The target is a TGS domain-containing protein from Gammaproteobacteria.

Target sequence: GRIMELPKGSTAVDFAYAVPTDVGNSCIACRINRRLAPLSEPLQSGSTVEIVSAPGARPNPTWLNFVVTGKARTHIRHALKLQR

Starting antibody, heavy (H:) and light (L:) variable domains, each numbered sequentially: VH: QVQLVQSGAEVKKPGSSVKVSCKASGGSSDNYLISWVRQAPGQGLEWMGWIFPLVGTTNYAQKFQGRVIITADESSNTAYMELNSLKSEDTAVYYCAKMNVITVSANKISYDGAIEIWGQGTMVTVSS VL: DIVLTQTPLSLPVSLGDQASISCRSSQSLLDSNGNNYLHWYLQKPGQSPKLLIYKASNRASGVPDRFSGSGSGTDFTLKISRVEAEDLGVYFCSQTLLDRSITFGAGTKLELK

Predicted starting complex, target first:
């Protein structure tokens, strides 16, 4: 896929909320440059990112410890308030 | 083609636990979830939870949170569902089912969230 | 949780009849990409469920074209144009909306009059 522009220090979770899809809350894993990687790993410029999502998955509260974008933080907090 | 083969029927006493196995064979994809779904006699289907075996991530239905443990052994392509503190209303056929994950990259979504492959079912009877 | 309400719960038919089964969702199953995450399964007596229709209107591999699905958002319909003996059993709808727990409808039993 094409590389999206994200702030320095952004993670796969930041990416998942930035893509024009409803997959951020359902993210369960990622691959960075085709390698399975922790969701908390900061993305490098030029990296290829693939989000793995699943039905019924809910955001992990610990994502707030590493996401850097306001969009990710806002959506995560909202989803956690809704109990999922 | 992938097949899911489950362990055999079990008869259990109230208060005990059951652990049902589900072995995947014939496939090579690592992009799938194993879901567990049960069906009490004459009743509908009830989703219990899933595991993503590649990572070990699980998700449980709220009704079963705290009583169900889903695990996987990637080396043997086998998933397990353990249900604790059994009651008579837990008498049911327990199915494992393979569900494809959703993958997303920048301008591409790959999605097949339906369940095409079900195990044969494992009858668990809880009687005093 | 998203509640799926199926009607009718029992549908007596004669072979050759058209059958129609409804599934109504307590929340929209339509995502921002235009997909409806509603699926239909048939369970014959003593068997595991079998996928018939995925994402509201797509027939699964090997499913005859007498089965069709329609609807969007909260209201979905499964139709069988000419019921055959192998179509008898219980039909379930299920939803797999990404940010929700998976749920099933209560089922519709298609049976001979």
């Amino acid at each position: 896929g094409r590389i999206m522009e994200l702030p320095k220090g952004s993670t796969a979770v930041d990416f998942a909320y930035a893509v024009p899809t409803d997959v951020g809350n359902s993210c369960i894993a990622c691959r960075i440059n085709r390698r399975l990687a922790p969701l908390s790993e900061p993305l490098q410029s030029g990296s290829t990112v693939e989000i793995v999502s699943a039905p019924g998955a809910r955001p992990n509260p610990t994502w707030l410890n590493f996401v850097v974008t306001g969009k990710a933080r806002t959506h995560i907090r909202h989803a956690l308030k809704l109990q999922r | 083609q992938v097949q899911l083969v489950q362990s055999g029927a079990e008869v259990k006493k109230p208060g005990s636990s059951v652990k049902v196995s589900c072995k995947a064979s014939g496939g090579s994809s690592d992009n799938y979830l194993i879901s567990w779904v049960r069906q009490a006699p004459g009743q509908g289907l009830e989703w219990m939870g899933w595991i993503f075996p590649l990572v070990g991530t699980t998700n449980y239905a709220q009704k079963f949170q705290g009583r169900v443990i889903i695990t996987a052994d990637e080396s043997s392509n086998t998933a397990y569902m353990e249900l604790n503190s059994l009651k008579s209303e837990d008498t049911a056929v327990y199915y494992c089912a393979k569900m494809n994950v959703i993958t997303v990259s920048a301008n591409k979504i790959s999605y097949d969230g339906a369940i095409e492959i079900w195990g044969q079912g494992t009858m668990v009877t809880v009687s005093s | 949780d998203i509640v799926l309400t199926q009607t009718p719960l029992s549908l007596p038919v004669s072979l050759g009849d058209q059958a129609s089964i409804s599934c109504r969702s307590s929340q929209s199953l339509l995502d921002s990409n235009g997909n409806n995450y509603l699926h239909w399964y048939l369970q014959k007596p003593g068997q595991s469920p079998k996928l018939l229709i995925y994402k509201a209107s797509n027939r699964a591999s090997g499913v005859p074209d007498r089965f069709s699905g329609s609807g969007s958002g909260t209201d979905f319909t499964l139709k069988i144009s000419r019921v055959e003996a192998e179509d008898l059993g219980v039909y379930f709808c299920s939803q797999t909306l990404l940010d929700r727990s998976i749920t099933f409808g209560a089922g519709t039993k298609l049976e001979l009059k």

Everything that follows is computed: the structures are modelled, and a model's judgement of the interface, not a laboratory measurement, decides how each change fares.

The first candidate carries H:T103Y, in CDR-H3, the third binding loop of the heavy chain. In the template, H:Thr103 lies against the target's Glu50. The change swaps a small polar side chain for a large aromatic one. It is predicted to weaken binding, so the template stays as it is. H:Tyr103 keeps the contact with Glu50, while two light-chain contacts disappear: the hydrogen bond from L:Ser32 to the target's Asp22 and the touch of L:Thr96 on Pro55. The contacts at position 103 itself do not explain the loss.

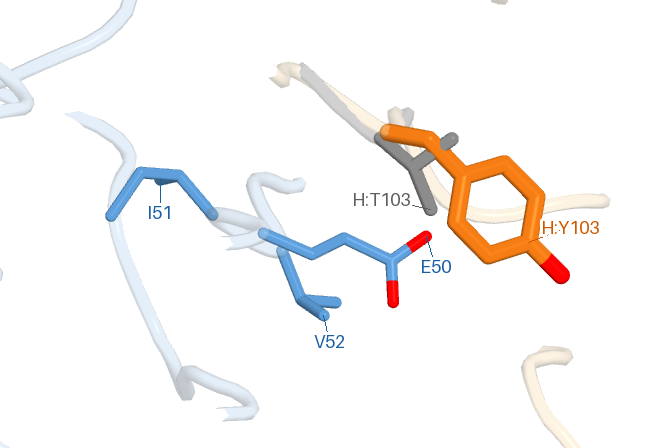
Close-up of H:T103Y, with the old side chain in gray, the new one in orange and the target's Glu50, Ile51 and Val52 in blue. The close-ups each come from a single predicted structure, whose polar contacts are dashed; the discussion ignores those that don't recur across predictions.

Next comes H:L33Y, in CDR-H1. H:Leu33 is a medium-sized, nonpolar residue resting on the target's Ala54, and tyrosine adds an aromatic ring and a hydroxyl group. The modelled interface deteriorates badly, and the template is kept. The model cannot place H:Tyr33 with confidence, so its new contacts are unknown. A likely reason is size: the ring may be too bulky for a spot that leucine fills.

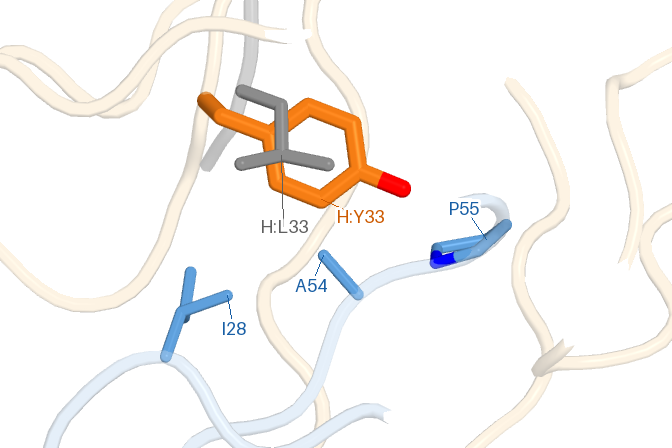
Close-up of H:L33Y beside the target's Ile28, Ala54 and Pro55.

The same position is then changed to tryptophan, H:L33W. The starting point is again H:Leu33 against Ala54, but the newcomer is larger still and mostly nonpolar. This candidate ranks much worse than the template, which remains in place. H:Trp33 also lacks a trustworthy placement. Since tryptophan is less polar than tyrosine, bulk seems a likelier common problem than polarity, though without a reliable pose this is only an inference.

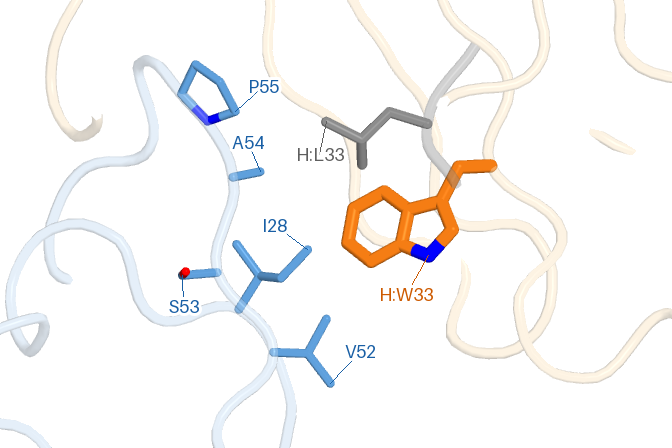
Close-up of H:L33W beside the target's Ile28, Val52, Ser53, Ala54 and Pro55.

In CDR-H2, H:Leu54 meets the target's Leu36, one nonpolar side chain against another. The change H:L54R puts a long, positively charged side chain there. It is predicted to destabilize the complex, and the template is not replaced. The position of H:Arg54 is uncertain in the model. The probable cost is the loss of a nonpolar partner for Leu36, which a charged group replaces poorly.

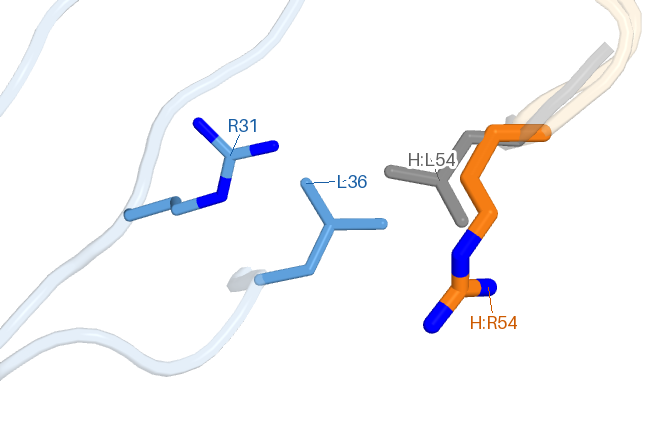
Close-up of H:L54R beside the target's Arg31 and Leu36.

On the light chain, L:Leu98 sits in CDR-L3 and pairs with the target's Gly56, backbone to backbone. The candidate with L:F98 in its place, L:L98F, exchanges an aliphatic side chain for an aromatic one. The change is predicted to be neutral, so the template carries on unaltered. The pairing with Gly56 is gone, and L:Phe98 makes only slight contact with Asp22. Elsewhere H:Val104 gains Val19 and L:Thr96 loses Pro55. These shifts may roughly offset one another.

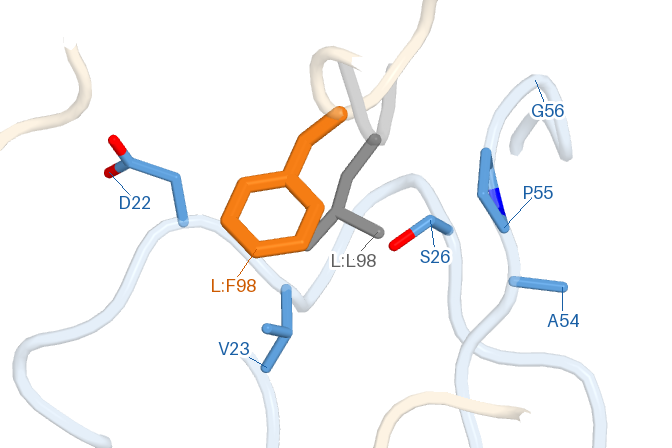
Close-up of L:L98F beside the target's Asp22, Val23, Ser26, Ala54, Pro55 and Gly56.

H:Asn31, in CDR-H1, hydrogen-bonds to the target's Arg31, right beside H:Asp30, which forms a salt bridge with the same arginine. H:N31E offers that arginine a second negative charge. The candidate ranks worse, and the template is retained. H:Glu31 does form a salt bridge with Arg31, but H:Asp30 loses its own. L:Ser32 also loses its hydrogen bond to Asp22, while H:Ala106 gains contact with Phe15. It seems that the new acid displaces the old one instead of adding to it.

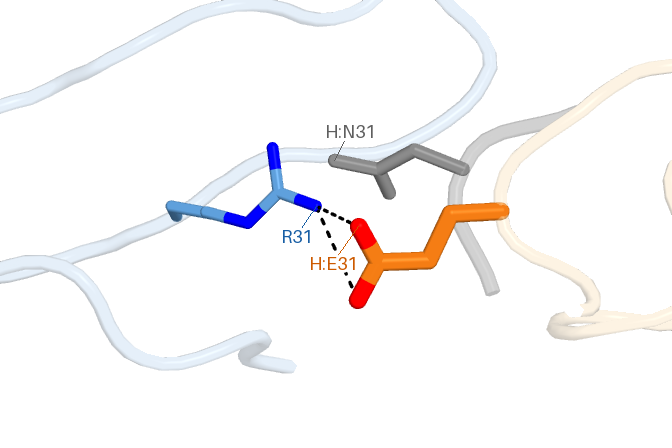
Close-up of H:N31E beside the target's Arg31, with the old binder laid onto the new pose.

H:Ile102, in CDR-H3, pairs backbone to backbone with the target's Ser53, and its side chain lies over Ser53 and Ala54. H:I102L keeps the side chain nonpolar and the same size, altering only its branching. The modelled interface is essentially unchanged, and the template stands. H:Leu102 keeps the backbone pairing and the contact with Ser53, trading Ala54 for Val23. L:Leu98 picks up Ala54, while L:Ser32 loses its hydrogen bond to Asp22 and L:Thr96 its contact with Pro55. Like-for-like chemistry probably accounts for the small effect.

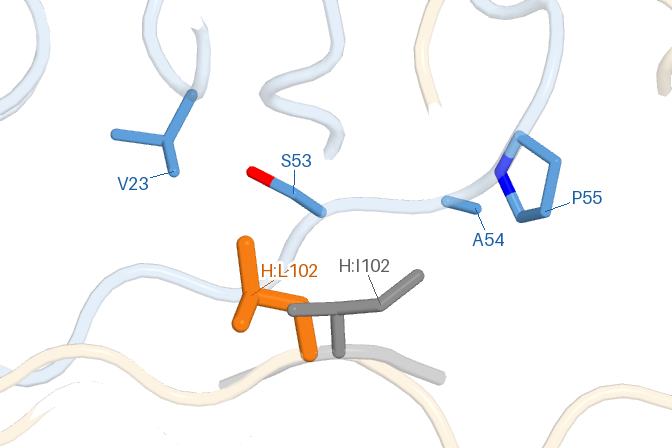
Close-up of H:I102L beside the target's Val23, Ser53, Ala54 and Pro55.

L:Ser101, in CDR-L3, only grazes the target's Gly56. L:S101N lengthens this small polar side chain while keeping it polar and uncharged. The change is predicted to strengthen binding, and the candidate becomes the new template. L:Asn101 makes slight contact with both Pro55 and Gly56, and H:Asn59 now hydrogen-bonds to the backbone of Pro55. Against this, L:Ser32 loses its hydrogen bond to Asp22 and L:Thr96 its contact with Pro55. The extra reach of asparagine may help, but such modest contacts do not fully explain the gain.

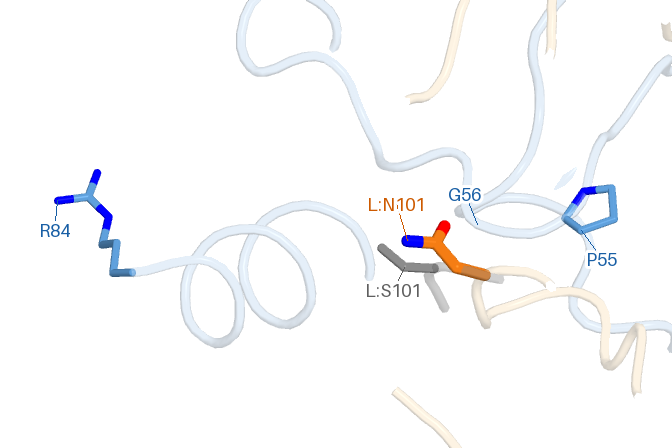
Close-up of L:S101N beside the target's Pro55, Gly56 and Arg84.

With L:Asn101 in place, the neighbouring L:Arg100 is changed to tryptophan, L:R100W. The arginine's listed contact is a backbone-to-backbone hydrogen bond with the target's Gly56, and the change removes a positive charge and adds a large aromatic group. The candidate ranks level with the template, which is kept. L:Trp100 preserves the backbone bond. L:Leu98 gains Ser53 and H:Ile102 loses Ala54. A plausible reading is that the backbone matters more here than the side chain.

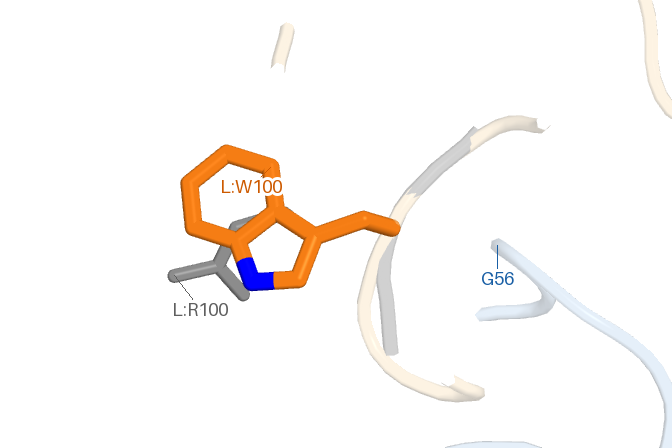
Close-up of L:R100W beside the target's Gly56.

L:Ser32, in CDR-L1, makes just a slight contact with the target's Pro20 in the current template. L:S32Y supplies an aromatic ring at this edge. The change is predicted to be neutral, and the template does not move. L:Tyr32 now rests firmly against Pro20, a reasonable match of ring and nonpolar surface. That added contact brings no predicted benefit, a reminder that more contact need not mean a better interface.

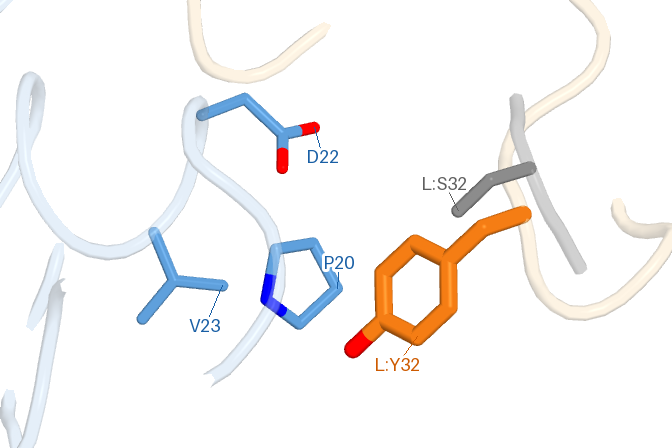
Close-up of L:S32Y beside the target's Pro20, Asp22 and Val23.

H:Phe52, in CDR-H2, lies against the target's Ile28 and Val52. H:F52M replaces its aromatic ring with a flexible, unbranched side chain that is also nonpolar. The modelled interface deteriorates, leaving the template in force. H:Met52 touches the same two residues, so the list of contacts does not show what is lost. The missing aromatic ring is the likeliest difference.

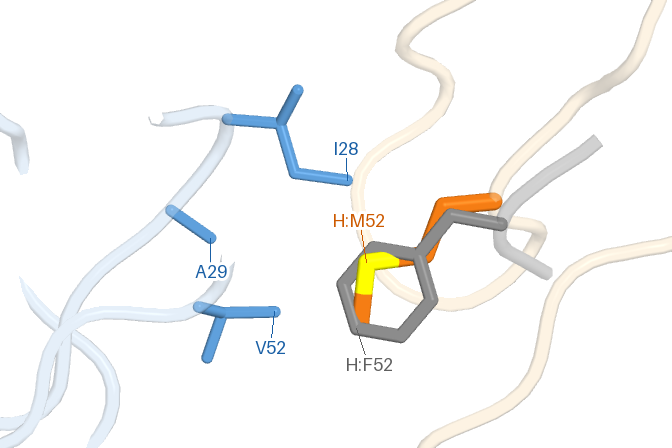
Close-up of H:F52M beside the target's Ile28, Ala29 and Val52.

Position 103 of the heavy chain returns with H:T103N. H:Thr103 again lies against the target's Glu50, and asparagine is close to it in size, polar and uncharged. The change is predicted to be deleterious, and the template is unchanged. H:Asn103 keeps its contact with Glu50, while L:Leu98 loses Val23. Tyrosine also kept Glu50 and also ranked worse, so neither size nor the contact with Glu50 explains both results.

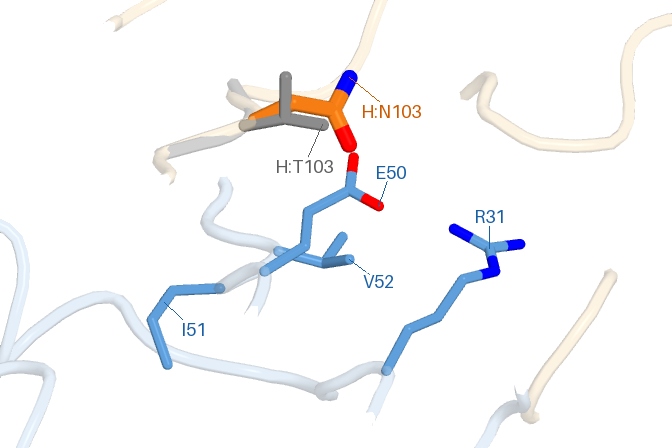
Close-up of H:T103N beside the target's Arg31, Glu50, Ile51 and Val52.

H:Tyr111, late in CDR-H3, brushes the target's Pro55. H:Y111Q exchanges the aromatic ring for a smaller, polar side chain. The candidate ranks worse, and the template holds. H:Gln111 has no lasting contact with the target. H:Asn59 also loses its hydrogen bond to the backbone of Pro55, and H:Ile102 loses Ala54, although L:Thr96 gains Pro55. The lost contacts around Pro55 and Ala54 may contribute, but they are not proof of a cause.

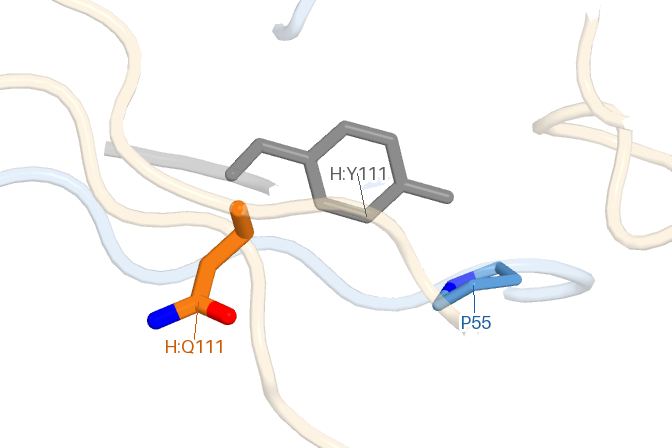
Close-up of H:Y111Q beside the target's Pro55.

Two positions further along, H:Gly113 has no lasting contact with the target. H:G113N gives this bare position a polar, uncharged side chain. The change is predicted to stabilize the complex, and the candidate takes over as the template. H:Asn113 itself makes only slight contact with Pro55. H:Phe52 gains Ala29, and L:Ser32 hydrogen-bonds to Asp22 through both its backbone and its side chain, while the side chain of H:Ile102 loses Ser53 and Ala54. The gain may come partly from these wider shifts, since the direct contact is small.

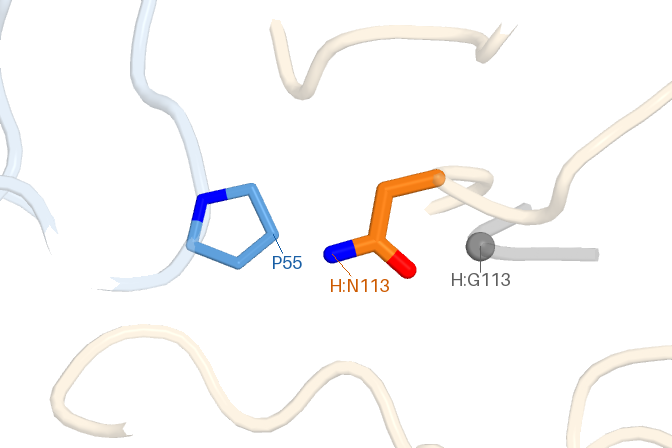
Close-up of H:G113N beside the target's Pro55.

In this template H:Tyr111 lightly touches the target's Thr21. H:Y111R puts a long, positively charged side chain in place of the ring. The modelled interface neither improves nor deteriorates noticeably, so the template is retained. H:Arg111 has no lasting contact with the target. H:Phe52 loses Ala29, L:Ser32 loses its backbone hydrogen bond to Asp22, and L:Asn33 loses its hydrogen bond to the backbone of Pro20. The contacts do not explain why these losses cost so little. Glutamine ranked worse here, but on an earlier template, so the two results are not strictly comparable.

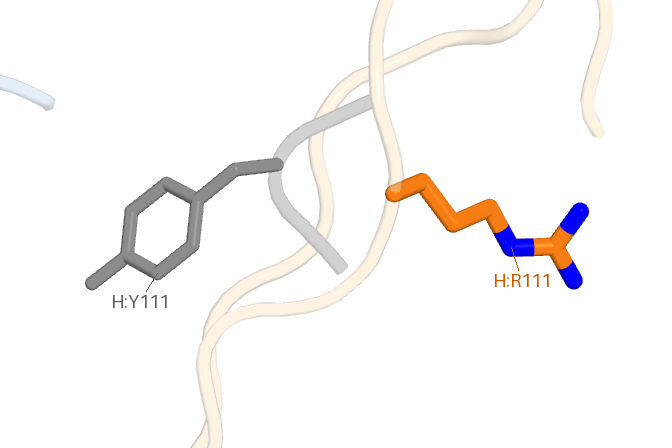
Close-up of H:Y111R, with the old binder laid onto the new pose and no target residue close enough to be drawn.

L:Ile102, in CDR-L3, rests on the target's Pro55. L:I102P keeps the residue nonpolar but makes it smaller and more rigid. The change is predicted to be beneficial, and the candidate becomes the template. L:Pro102 maintains the contact with Pro55, while H:Asn107 loses Gly1 and H:Ile109 loses Thr21. Proline's rigidity may suit the loop, though the contacts do not show it.

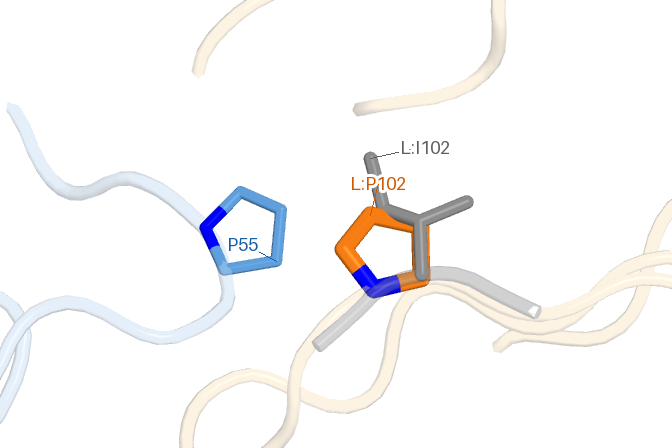
Close-up of L:I102P beside the target's Pro55.

H:Asn113 now makes slight contact with the target's Pro55. H:N113H replaces it with a larger, aromatic side chain. The candidate ranks far worse, and the template is kept. H:His113 has no lasting contact with the target; H:Trp50 loses Ile28 and H:Val104 loses Val19. H:Ala106 gains Phe15 and H:Ile109 gains Thr21, and L:Asp31 no longer sits near the like-charged Asp22. The larger ring probably fits poorly where asparagine is accepted.

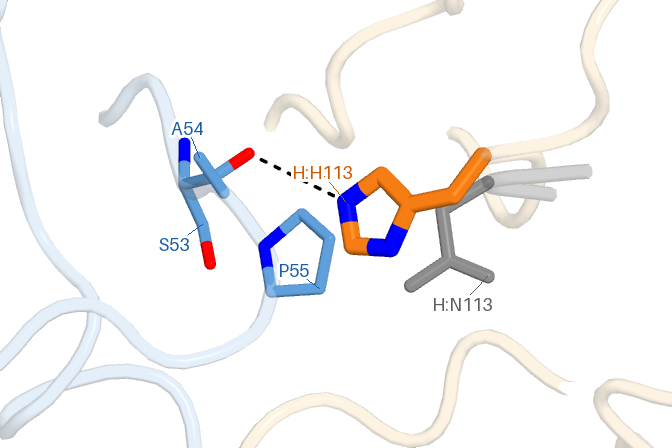
Close-up of H:N113H beside the target's Ser53, Ala54 and Pro55.

The best design overall is therefore the starting antibody with L:S101N, H:G113N and L:I102P. It is predicted to bind far better than the start, with a confidently modelled interface.

Final design: VH: QVQLVQSGAEVKKPGSSVKVSCKASGGSSDNYLISWVRQAPGQGLEWMGWIFPLVGTTNYAQKFQGRVIITADESSNTAYMELNSLKSEDTAVYYCAKMNVITVSANKISYDNAIEIWGQGTMVTVSS VL: DIVLTQTPLSLPVSLGDQASISCRSSQSLLDSNGNNYLHWYLQKPGQSPKLLIYKASNRASGVPDRFSGSGSGTDFTLKISRVEAEDLGVYFCSQTLLDRNPTFGAGTKLELK

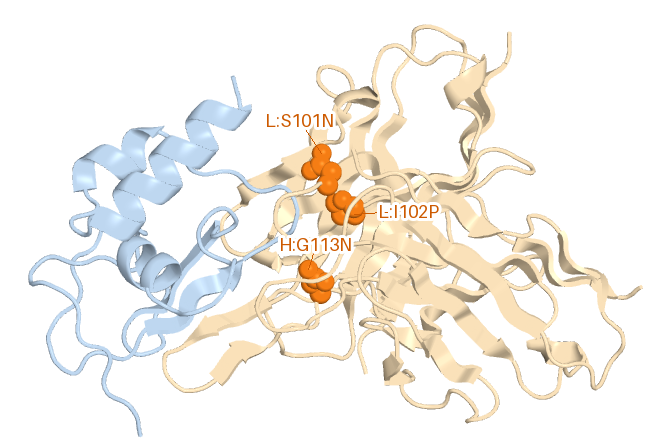
The whole final complex, with the target in pale blue, the binder in pale orange and the side chains that differ from the start as orange spheres.

What the predictions favor for this target is a mostly nonpolar surface with a few well-placed polar contacts. H:Leu33 meets Ala54, and both larger aromatic residues tried there are strongly disfavored. H:Phe52 covers Ile28, Ala29 and Val52, where an aromatic ring is favored over methionine. At H:54, leucine is favored over arginine. The target's Arg31 is best served by one acid, H:Asp30, beside the neutral H:Asn31, since a second acid there costs the first its salt bridge.

In CDR-H3, H:Ile102 and H:Val104 pair through their backbones with Ser53 and Ile51, and leucine is tolerated at 102. H:Thr103, against Glu50, is best left alone: tyrosine and asparagine both rank worse, for reasons the contacts do not reveal. H:Tyr111 is ambiguous, with glutamine worse and arginine neutral on different templates. At H:113, asparagine is favored over glycine, and histidine is to be avoided.

Around Pro55 and Gly56, CDR-L3 favors asparagine at L:101 and a compact, nonpolar proline at L:102. L:98, L:100 and L:32 each tolerated the one aromatic replacement tried, so they look less promising as places to seek gains. Each of these lessons rests on only one or two computed substitutions per position, and is a guide to what to test, not evidence of real binding.